Substitutions in an antibody Fv directed at a Neobacillus DUF6508 protein

The target is a DUF6508 domain-containing protein from Neobacillus, possibly a single domain of it. Its binding site is mostly helical, with contributions from loops and strands.

Target sequence: MNYKKQIDYIPYFANDKTEFCKWISGYPNYDDRLGDFINSIYETDLLKKDYLDDINGKITDKDIIKAIPTSNFELLKSILTYYVRQERFCDGIWAMAAKEKVFLKILYRLREIVGQ

Starting antibody Fv, heavy and light chains: VH: DVQLQESGPSLVKPSQTLSLTCSVTGDSITINDLSWIRKFPGNRLEYMGYVDWRDETDYNPSLKSRISITRDTSKNQYYLDLNSVTTEDTATYYCANLSSGYWGQGTLVTVSA VL: DIVLTQSPATLSVTPGNSVSLSCRASQSVRYLLHWYQQKSHESPRLLIKAASTLHSGIPSRFSGSGSGTDFTLSINSVETEDFGMYFCQQVYSDSATFGGGTKLEIK

Predicted structure:
Amino acid sequence: MNYKKQIDYIPYFANDKTEFCKWISGYPNYDDRLGDFINSIYETDLLKKDYLDDINGKITDKDIIKAIPTSNFELLKSILTYYVRQERFCDGIWAMAAKEKVFLKILYRLREIVGQ
Amino acid sequence: DVQLQESGPSLVKPSQTLSLTCSVTGDSITINDLSWIRKFPGNRLEYMGYVDWRDETDYNPSLKSRISITRDTSKNQYYLDLNSVTTEDTATYYCANLSSGYWGQGTLVTVSA
Amino acid sequence: DIVLTQSPATLSVTPGNSVSLSCRASQSVRYLLHWYQQKSHESPRLLIKAASTLHSGIPSRFSGSGSGTDFTLSINSVETEDFGMYFCQQVYSDSATFGGGTKLEIK
């Protein structure tokens, strides 16, 4: 599987000036490129159906983000899946993950693992 | 402003399929995923499942063998099918966008012979 | 399966007093917990999202706190329209379980 399309988002997430969403009447209006990134993830094998099995009991809630730089491929997929799918329950998760550099850290680690 | 409204039969016989529709109306906000939740007599809430903008579904494991959630984007409608119902499926059924906190008004479905 | 235990089951309060409602998770859900109010014959109303974020249009007398396994909904100076059921929901896992609720009633 080729992940170049996703890894090429690194400059987008690394840019501190990017406005990832605008909050309109308490609801997120996402930047189109963030939505495109999320949709691109669904075109890959990076999403795991049983993603919580790798998270529950293996890392603390405080340390999920701290675990990204040293995670293996299966754990990295589970962490990515967690942030991608959490939006269905809580609006704004994608914007927070972008703003707090969570997606950036995931993409850096993905690039390391796959040698790009 | 977004409004969600459940519709369907109020009475279903045991062994039949319970079928409900959620209609989404309102301006500017795009609802493109939707969950179904039910409230049993005695005030217990149960998450049933959802469908997203890619038609991917996730179902409560307790219901997975008999639940189907679908959508029709041309009608802005979402559907719940629950097969082989029993009297234990008597509940008020809600559709909701849980991420944004929009809920329908709910519809009581009684399963009785 | 993540179980949410709400306590007390019933809380009687005189309007004007302040109260705190507890929700405890069987395992950590980080900050991913919502609070709802449900009055008789109404649908649930989202009050607090992600443990502590006040939802749009909710009065500032409502607040939420906690993370991990222990969460609190606080209502400062309870008003007569606040009586009803209160539920927590974890949104960490796919089961998205709800607590059993706390009934807030007039003393």
């Amino acid at each position: 599987m080729n992940y170049k399309k996703q890894i090429d988002y690194i400059p987008y997430f690394a840019n501190d000036k990017t406005e990832f969403c605008k909050w309109i009447s308490g609801y997120p209006n996402y930047d189109d490129r963030l939505g495109d990134f999320i949709n691109s993830i669904y075109e890959t094998d990076l999403l795991k159906k049983d993603y919580l099995d790798d998270i529950n009991g293996k890392i603390t809630d405080k340390d999920i983000i701290k675990a990204i730089p040293t995670s293996n491929f299966e754990l990295l997929k589970s962490i990515l899946t967690y942030y991608v799918r959490q939006e269905r329950f809580c609006d704004g998760i994608w914007a927070m993950a972008a703003k707090e550099k969570v997606f950036l850290k995931i993409l850096y680690r993905l690039r390391e693992i796959v040698g790009q | 402003d977004v409004q969600l409204q459940e519709s369907g039969p109020s009475l279903v016989k045991p062994s039949q399929t319970l079928s409900l529709t959620c209609s989404v109306t309102g301006d500017s906000i795009t609802i493109n995923d939707l969950s179904w939740i039910r409230k049993f007599p005695g005030n217990r809430l149960e998450y049933m499942g959802y469908v997203d903008w890619r038609d991917e579904t996730d179902y409560n494991p307790s219901l997975k063998s008999r639940i189907s959630i679908t959508r029709d984007t041309s009608k802005n409608q979402y559907y719940l099918d629950l097969n082989s119902v029993t009297t234990e499926d008597t509940a008020t059924y809600y559709c909701a966008n849980l991420s944004s906190g929009y809920w329908g008004q709910g519809t009581l479905v009684t399963v009785s012979a | 399966d993540i179980v949410l235990t709400q306590s007390p089951a019933t809380l009687s309060v005189t309007p004007g007093n302040s109260v705190s409602l507890s929700c405890r998770a069987s395992q950590s859900v980080r900050y991913l917990l919502h609070w709802y109010q449900q009055k008789s014959h109404e649908s649930p109303r989202l009050l607090i999202k992600a443990a502590s974020t006040l939802h749009s249009g909710i009065p500032s007398r409502f607040s939420g706190s906690g993370s991990g396994t222990d969460f609190t909904l606080s209502i400062n100076s309870v008003e007569t329209e606040d009586f009803g059921m209160y539920f927590c929901q974890q949104v960490y896992s796919d089961s998205a379980t709800f607590g059993g609720g706390t009934k807030l009633e007039i003393k």

The site includes target Tyr51, Leu52, Tyr82, Gln86, Arg88 and Phe89 in helices, Asn56, Asp61, Cys90 and Asp91 in loops, and Tyr27 in a strand. Antibody residues are marked heavy or light, and all others belong to the target. Numbering is sequential along each chain and follows no antibody scheme.

All complexes here are models, and the outcomes drawn from them are predictions, not measurements. Each variant is made from, and compared with, the best design so far, called the parent sequence.

1. What happens when light Arg30, in CDR-L1, is changed to Leu? Result: The variant ranks about level with the parent sequence, which is kept. Arginine lies against Asp61 and hydrogen bonds to Tyr82, whereas leucine rests on Ile59 and Tyr82. Nonpolar packing may make up for the lost polar interaction.

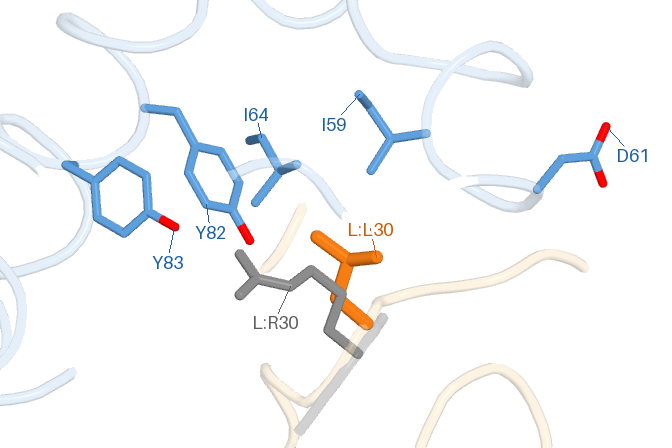
Light Arg30 to Leu, with the old side chain gray, the new one orange, and target residues including Ile59, Asp61 and Tyr82 blue. In every panel, a dashed line is a polar contact in that particular model; some don't hold up in repeat predictions, and the text doesn't count them.

2. How does light Leu32 to Ile, also in CDR-L1, fare? Result: It ranks worse and is dropped. Leucine fits against Tyr82 and Gln86, while isoleucine only grazes these and Ile93. Heavy Trp53 also loses its contacts with Ile38, Asn39 and Trp94. The side chains are equal in size, so shape is the likely cause: isoleucine branches closer to the backbone and may fill this space less well.

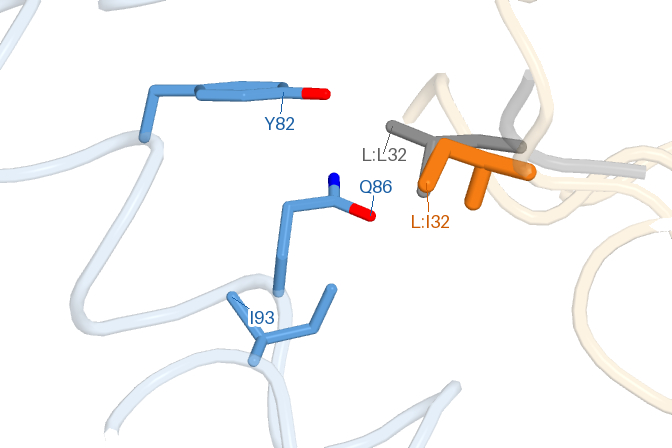
Light Leu32 to Ile beside target Tyr82, Gln86 and Ile93.

3. What is the effect of heavy Ser99 to Ala in CDR-H3? Result: The substitution is expected to help, and the variant becomes the parent sequence. Alanine keeps serine's packing against Phe89, Cys90 and Asp91 and its backbone hydrogen bond with Asp91, but gives up the contacts with Arg88. Heavy Glu56 newly meets Tyr42. Serine's hydrogen bonds to the target run through its backbone, so removing the hydroxyl may avoid the cost of burying an unpaired polar group.

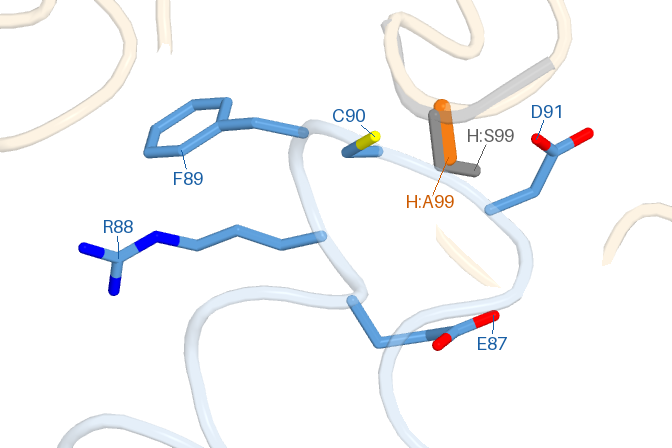
Heavy Ser99 to Ala with the target stretch from Glu87 to Asp91.

4. What follows from light Ala96 to Pro in CDR-L3? Result: This variant ranks far better and is the new parent sequence. Both residues lie against Phe89. Elsewhere, light Leu32 gains contact with Cys90, while heavy Trp53 leaves Ile38 and heavy Glu56 leaves Tyr42. Those changes hardly explain so large a gain. Plausibly, the proline ring offers Phe89 more nonpolar surface and stiffens the loop in a suitable shape.

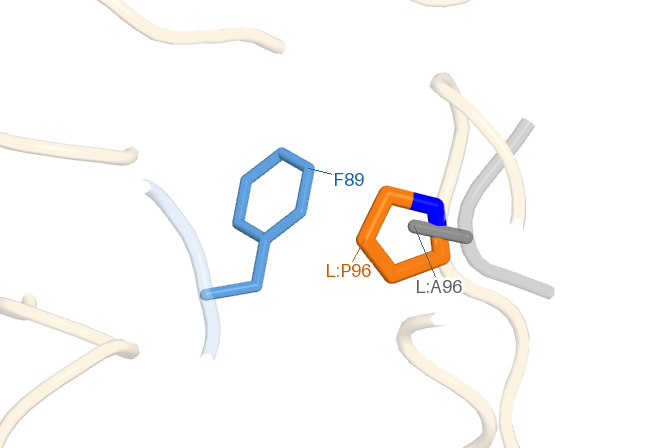
Light Ala96 to Pro next to target Phe89.

5. How does light Pro96 to Gly, at the same position, compare? Result: It ranks far worse, so proline stays. Glycine has no lasting contact with Phe89 or any other target residue, and the antibody shifts on the target. Light Leu32 loses Gln86 and Cys90, and new polar contacts, including a salt bridge from heavy Asp52 to Arg85, do not compensate. The order of proline, then alanine, then glycine fits a need for nonpolar bulk, backbone rigidity or both.

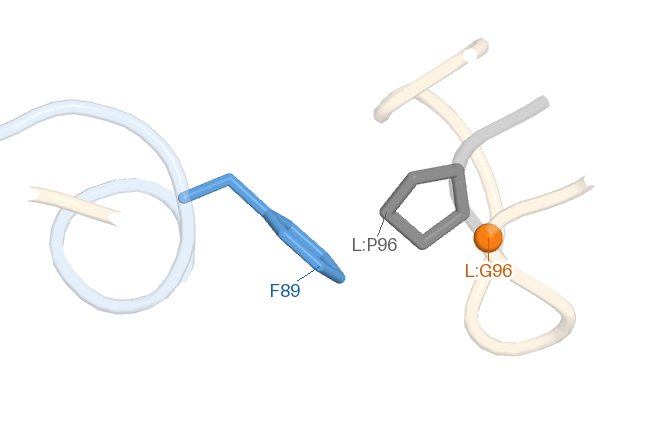
Light Pro96 to Gly next to target Phe89.

6. Does heavy Leu98 to Ile in CDR-H3 alter the ranking? Result: Not appreciably, and the parent sequence stands. Either isomer sits against Phe89. This position seems less sensitive to branching than light position 32, perhaps because its hydrophobic contact survives the change.

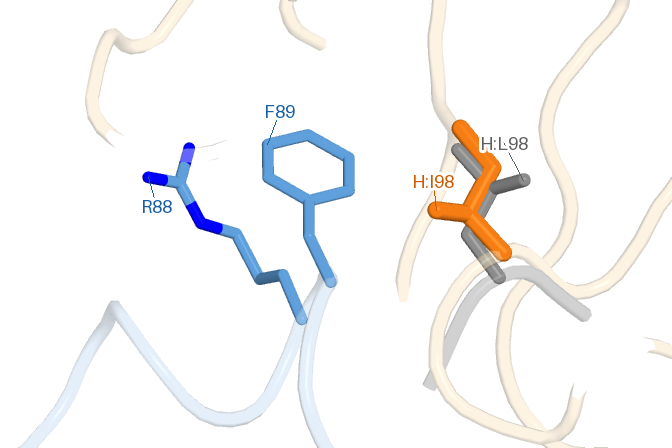
Heavy Leu98 to Ile with target Arg88 and Phe89.

7. What does light Tyr92 to Arg do in CDR-L3? Result: It is expected to hurt greatly and is discarded. Tyrosine nestles against Leu52, Asn56 and Tyr82, hydrogen bonds to Asn56, and bonds to Gln86 through its backbone. Arginine merely brushes this patch, and light Leu32 also loses Gln86. A flexible, charged chain probably cannot replace the broad packing face of the ring.

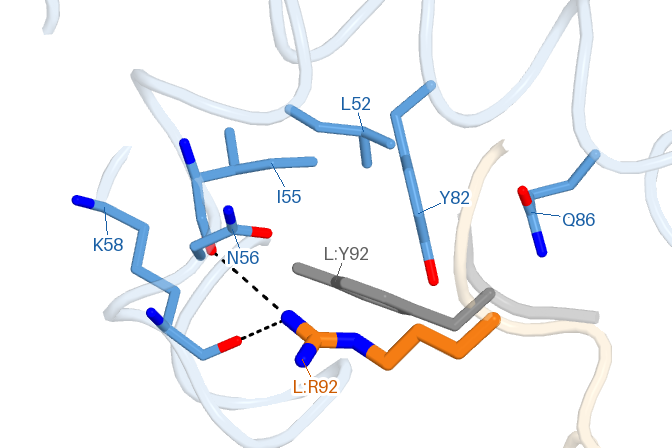
Light Tyr92 to Arg among target Leu52, Asn56, Lys58, Tyr82 and Gln86.

8. Where does light Tyr31 to Phe, in CDR-L1, rank? Result: It ranks about the same, so tyrosine is retained. Tyrosine only skims Ile93 and Met96. Phenylalanine settles onto Ile93, while light Arg30 loses contact with Ile64. The small hydrophobic gain may be offset, or may simply matter little.

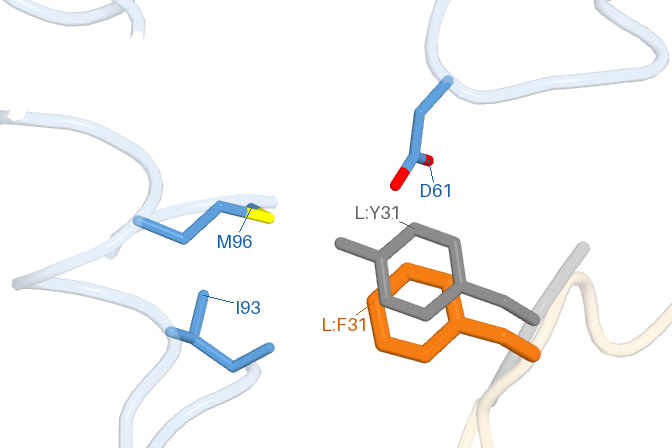
Light Tyr31 to Phe near target Asp61, Ile93 and Met96.

9. What comes of light Asp94 to Glu in CDR-L3? Result: Little change is predicted, and the parent sequence is kept. Like aspartate, glutamate lies against Tyr51, hydrogen bonds to it and forms a salt bridge with Arg88. The site apparently accommodates an extra methylene when the carboxylate reaches the same partners.

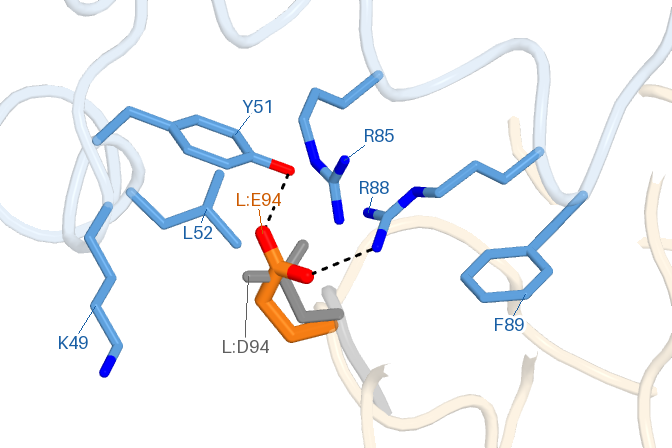
Light Asp94 to Glu with target Tyr51, Arg85 and Arg88.

10. How does the design respond to heavy Ser100 to Ile in CDR-H3? Result: The ranking hardly moves, and serine stays. Serine is only marginally in contact with Asp91. Isoleucine packs against it, but neighboring heavy Ala99 loses its packing with Cys90 and Asp91. The added bulk seems to redistribute contact without improving the fit.

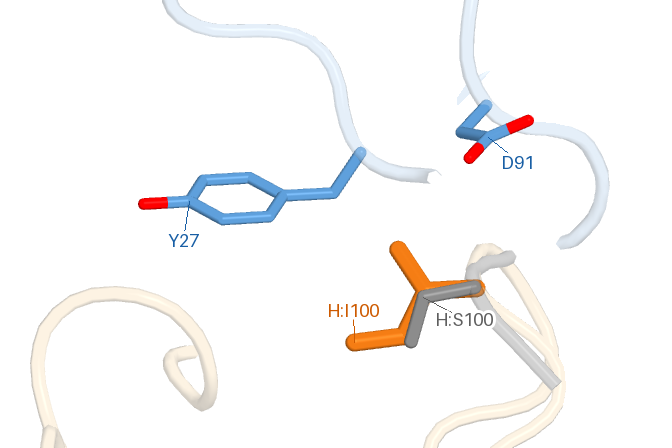
Heavy Ser100 to Ile near target Tyr27 and Asp91.

11. What happens with heavy Ser35 to Phe in CDR-H1? Result: The variant ranks far worse and is set aside. Serine scarcely reaches Phe89, whereas phenylalanine presses on both Arg88 and Phe89, and other heavy residues gain contacts with Arg88. However, heavy Tyr47 loses Phe89, and heavy Ala99 loses Phe89 and Cys90. The large ring probably crowds the pocket that receives Phe89, so its new contacts come at the expense of better ones.

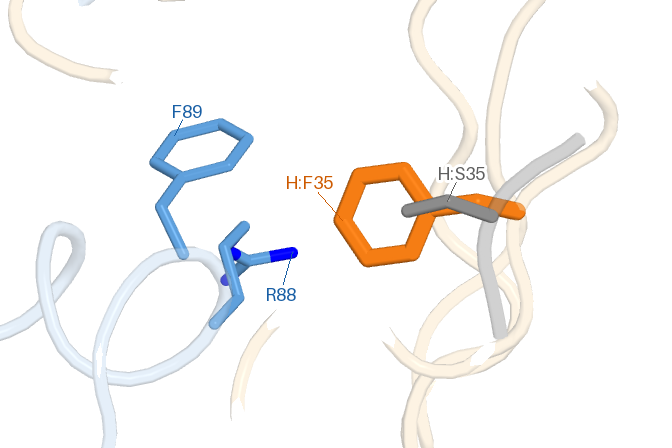
Heavy Ser35 to Phe beside target Arg88 and Phe89.

12. What is the effect of light Asp94 to Gly in CDR-L3? Result: This substitution is expected to hurt badly, and aspartate remains. The contacts with Tyr51 and the salt bridge with Arg88 vanish, leaving a faint touch on Phe89. Light Tyr92 also loses its hold on Asn56. Heavy Tyr50 and heavy Asp52 form new bonds to Arg88 without rescuing the variant. Since glutamate is tolerated, the missing carboxylate is a likely cause, perhaps along with a looser loop.

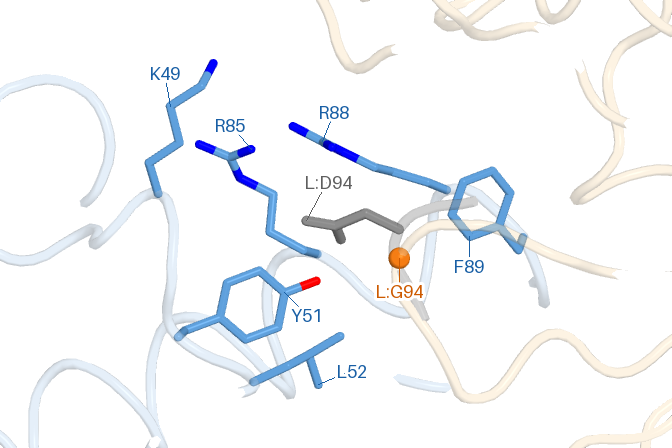
Light Asp94 to Gly with target Tyr51, Arg88 and Phe89.

13. How does heavy Tyr102 to Ser, in CDR-H3, fare? Result: It roughly ties with the parent sequence and is not adopted. Tyrosine's packing against Tyr27 gives way to a hydrogen bond from serine to the same residue, and light Tyr31 gains contact with Ile93. An aromatic ring appears unnecessary here.

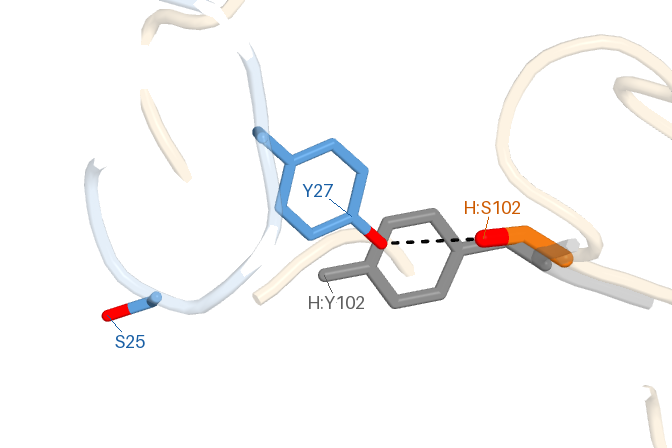
Heavy Tyr102 to Ser near target Ser25 and Tyr27.

14. Does light Tyr31 to Leu in CDR-L1 change the prediction? Result: The outcome is about neutral, leaving the parent sequence in place. Tyrosine's glancing contacts with Ile93 and Met96 disappear, and leucine finds no consistent partner. With tyrosine, phenylalanine and leucine ranking alike, this side chain probably contributes little.

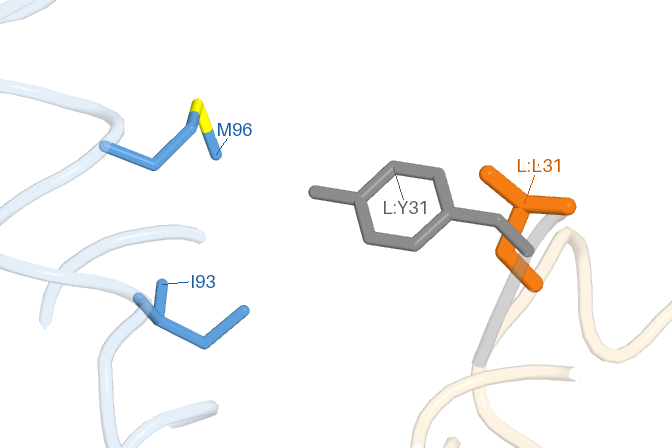
Light Tyr31 to Leu near target Ile93 and Met96.

15. What follows from light Ser28 to Ala in CDR-L1? Result: It is expected neither to help nor to hurt, and serine is kept. Alanine cannot make serine's hydrogen bond to Asp61 and has no stable target contact. Light Tyr31 bonds to Asp61 instead, while light Tyr92 loses packing with Asn56. The original bond may be easy to replace, or worth little in competition with water.

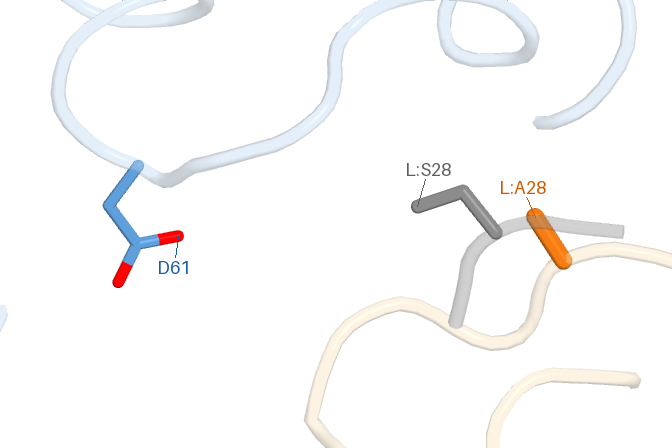
Light Ser28 to Ala beside target Asp61.

16. Where does light Tyr92 to Glu, in CDR-L3, rank? Result: It ranks worse, and tyrosine stays. Glutamate keeps the backbone bond to Gln86 and the packing with Tyr82, to which it also hydrogen bonds, but it loses Leu52 and Asn56. The retained contacts may explain why it costs less than arginine. Neither charged residue seems able to cover the patch as tyrosine does.

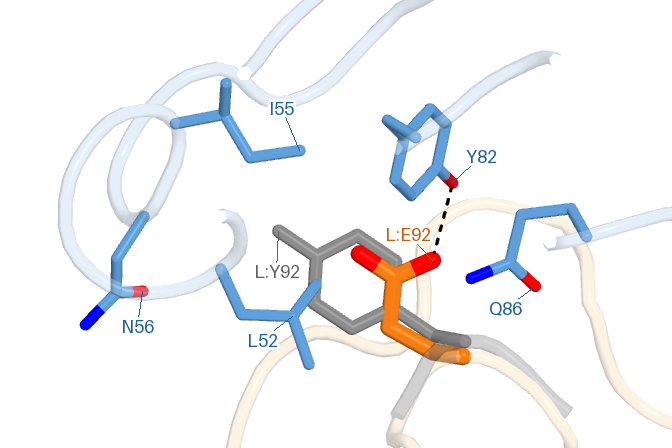
Light Tyr92 to Glu among target Leu52, Asn56, Tyr82 and Gln86.

17. What does heavy Tyr50 to Phe do in CDR-H2? Result: The variant ranks much like the parent sequence, which is retained. Phenylalanine preserves tyrosine's contact with Arg88 and adds Phe89, while light Asp94 switches its salt bridge from Arg88 to Arg85. The hydroxyl appears dispensable.

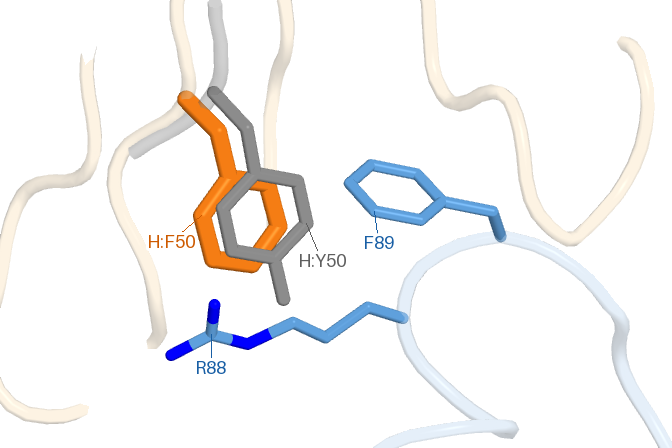
Heavy Tyr50 to Phe with target Arg88 and Phe89.

18. How does heavy Tyr50 to Gly, at the same position, compare? Result: It ranks about the same and is not carried forward. Glycine loses the ring's contact with Arg88, but heavy Asp33 now meets that arginine, heavy Asp52 pairs with Arg85, and heavy Trp53 rests on Asn39. Light Leu32 and light Tyr92 each lose some packing. Neighboring residues may compensate for the missing ring.

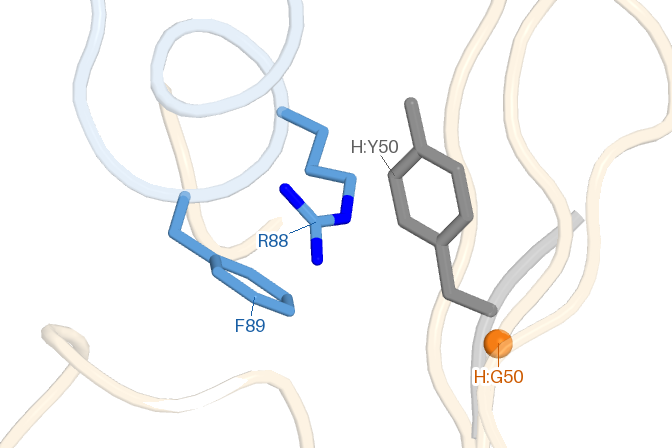
Heavy Tyr50 to Gly with target Arg88 and Phe89.

The best design overall combines heavy Ser99 to Ala with light Ala96 to Pro. It ranks far better than the starting antibody, and its interface is predicted with confidence.

Final sequence: VH: DVQLQESGPSLVKPSQTLSLTCSVTGDSITINDLSWIRKFPGNRLEYMGYVDWRDETDYNPSLKSRISITRDTSKNQYYLDLNSVTTEDTATYYCANLASGYWGQGTLVTVSA VL: DIVLTQSPATLSVTPGNSVSLSCRASQSVRYLLHWYQQKSHESPRLLIKAASTLHSGIPSRFSGSGSGTDFTLSINSVETEDFGMYFCQQVYSDSPTFGGGTKLEIK

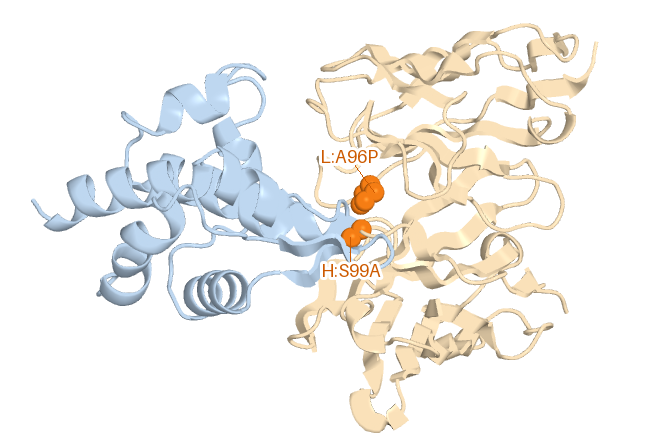
The whole final complex, with the target pale blue, the antibody pale orange, and the substituted side chains, heavy Ala99 and light Pro96, as orange spheres.

The predictions favor a binder that surrounds target Phe89 with a snug, largely nonpolar pocket, formed here by heavy Tyr47, heavy Leu98, heavy Ala99, light Val91 and light Pro96. Proline is the best residue tried at light 96. Alanine is preferred to serine at heavy 99, where the backbone bonds to Asp91, and heavy 98 accepts leucine or isoleucine.

Beside this pocket, the models favor tyrosine at light 92 to cover Leu52, Asn56 and Tyr82, an acidic side chain at light 94 to engage Tyr51 and Arg88, and leucine at light 32. Salt bridges from heavy Asp58 to Arg88 and from light Lys49 to Asp91 appear in both the starting and final models, though no variant tests them. Light 28, 30 and 31 and heavy 50, 100 and 102 tolerate the substitutions tried, with no clear gain.

The predictions argue against glycine at light 94 or 96, a charged replacement at light 92, isoleucine at light 32, and a bulky ring at heavy 35, where a small side chain seems to leave Phe89 the room it needs.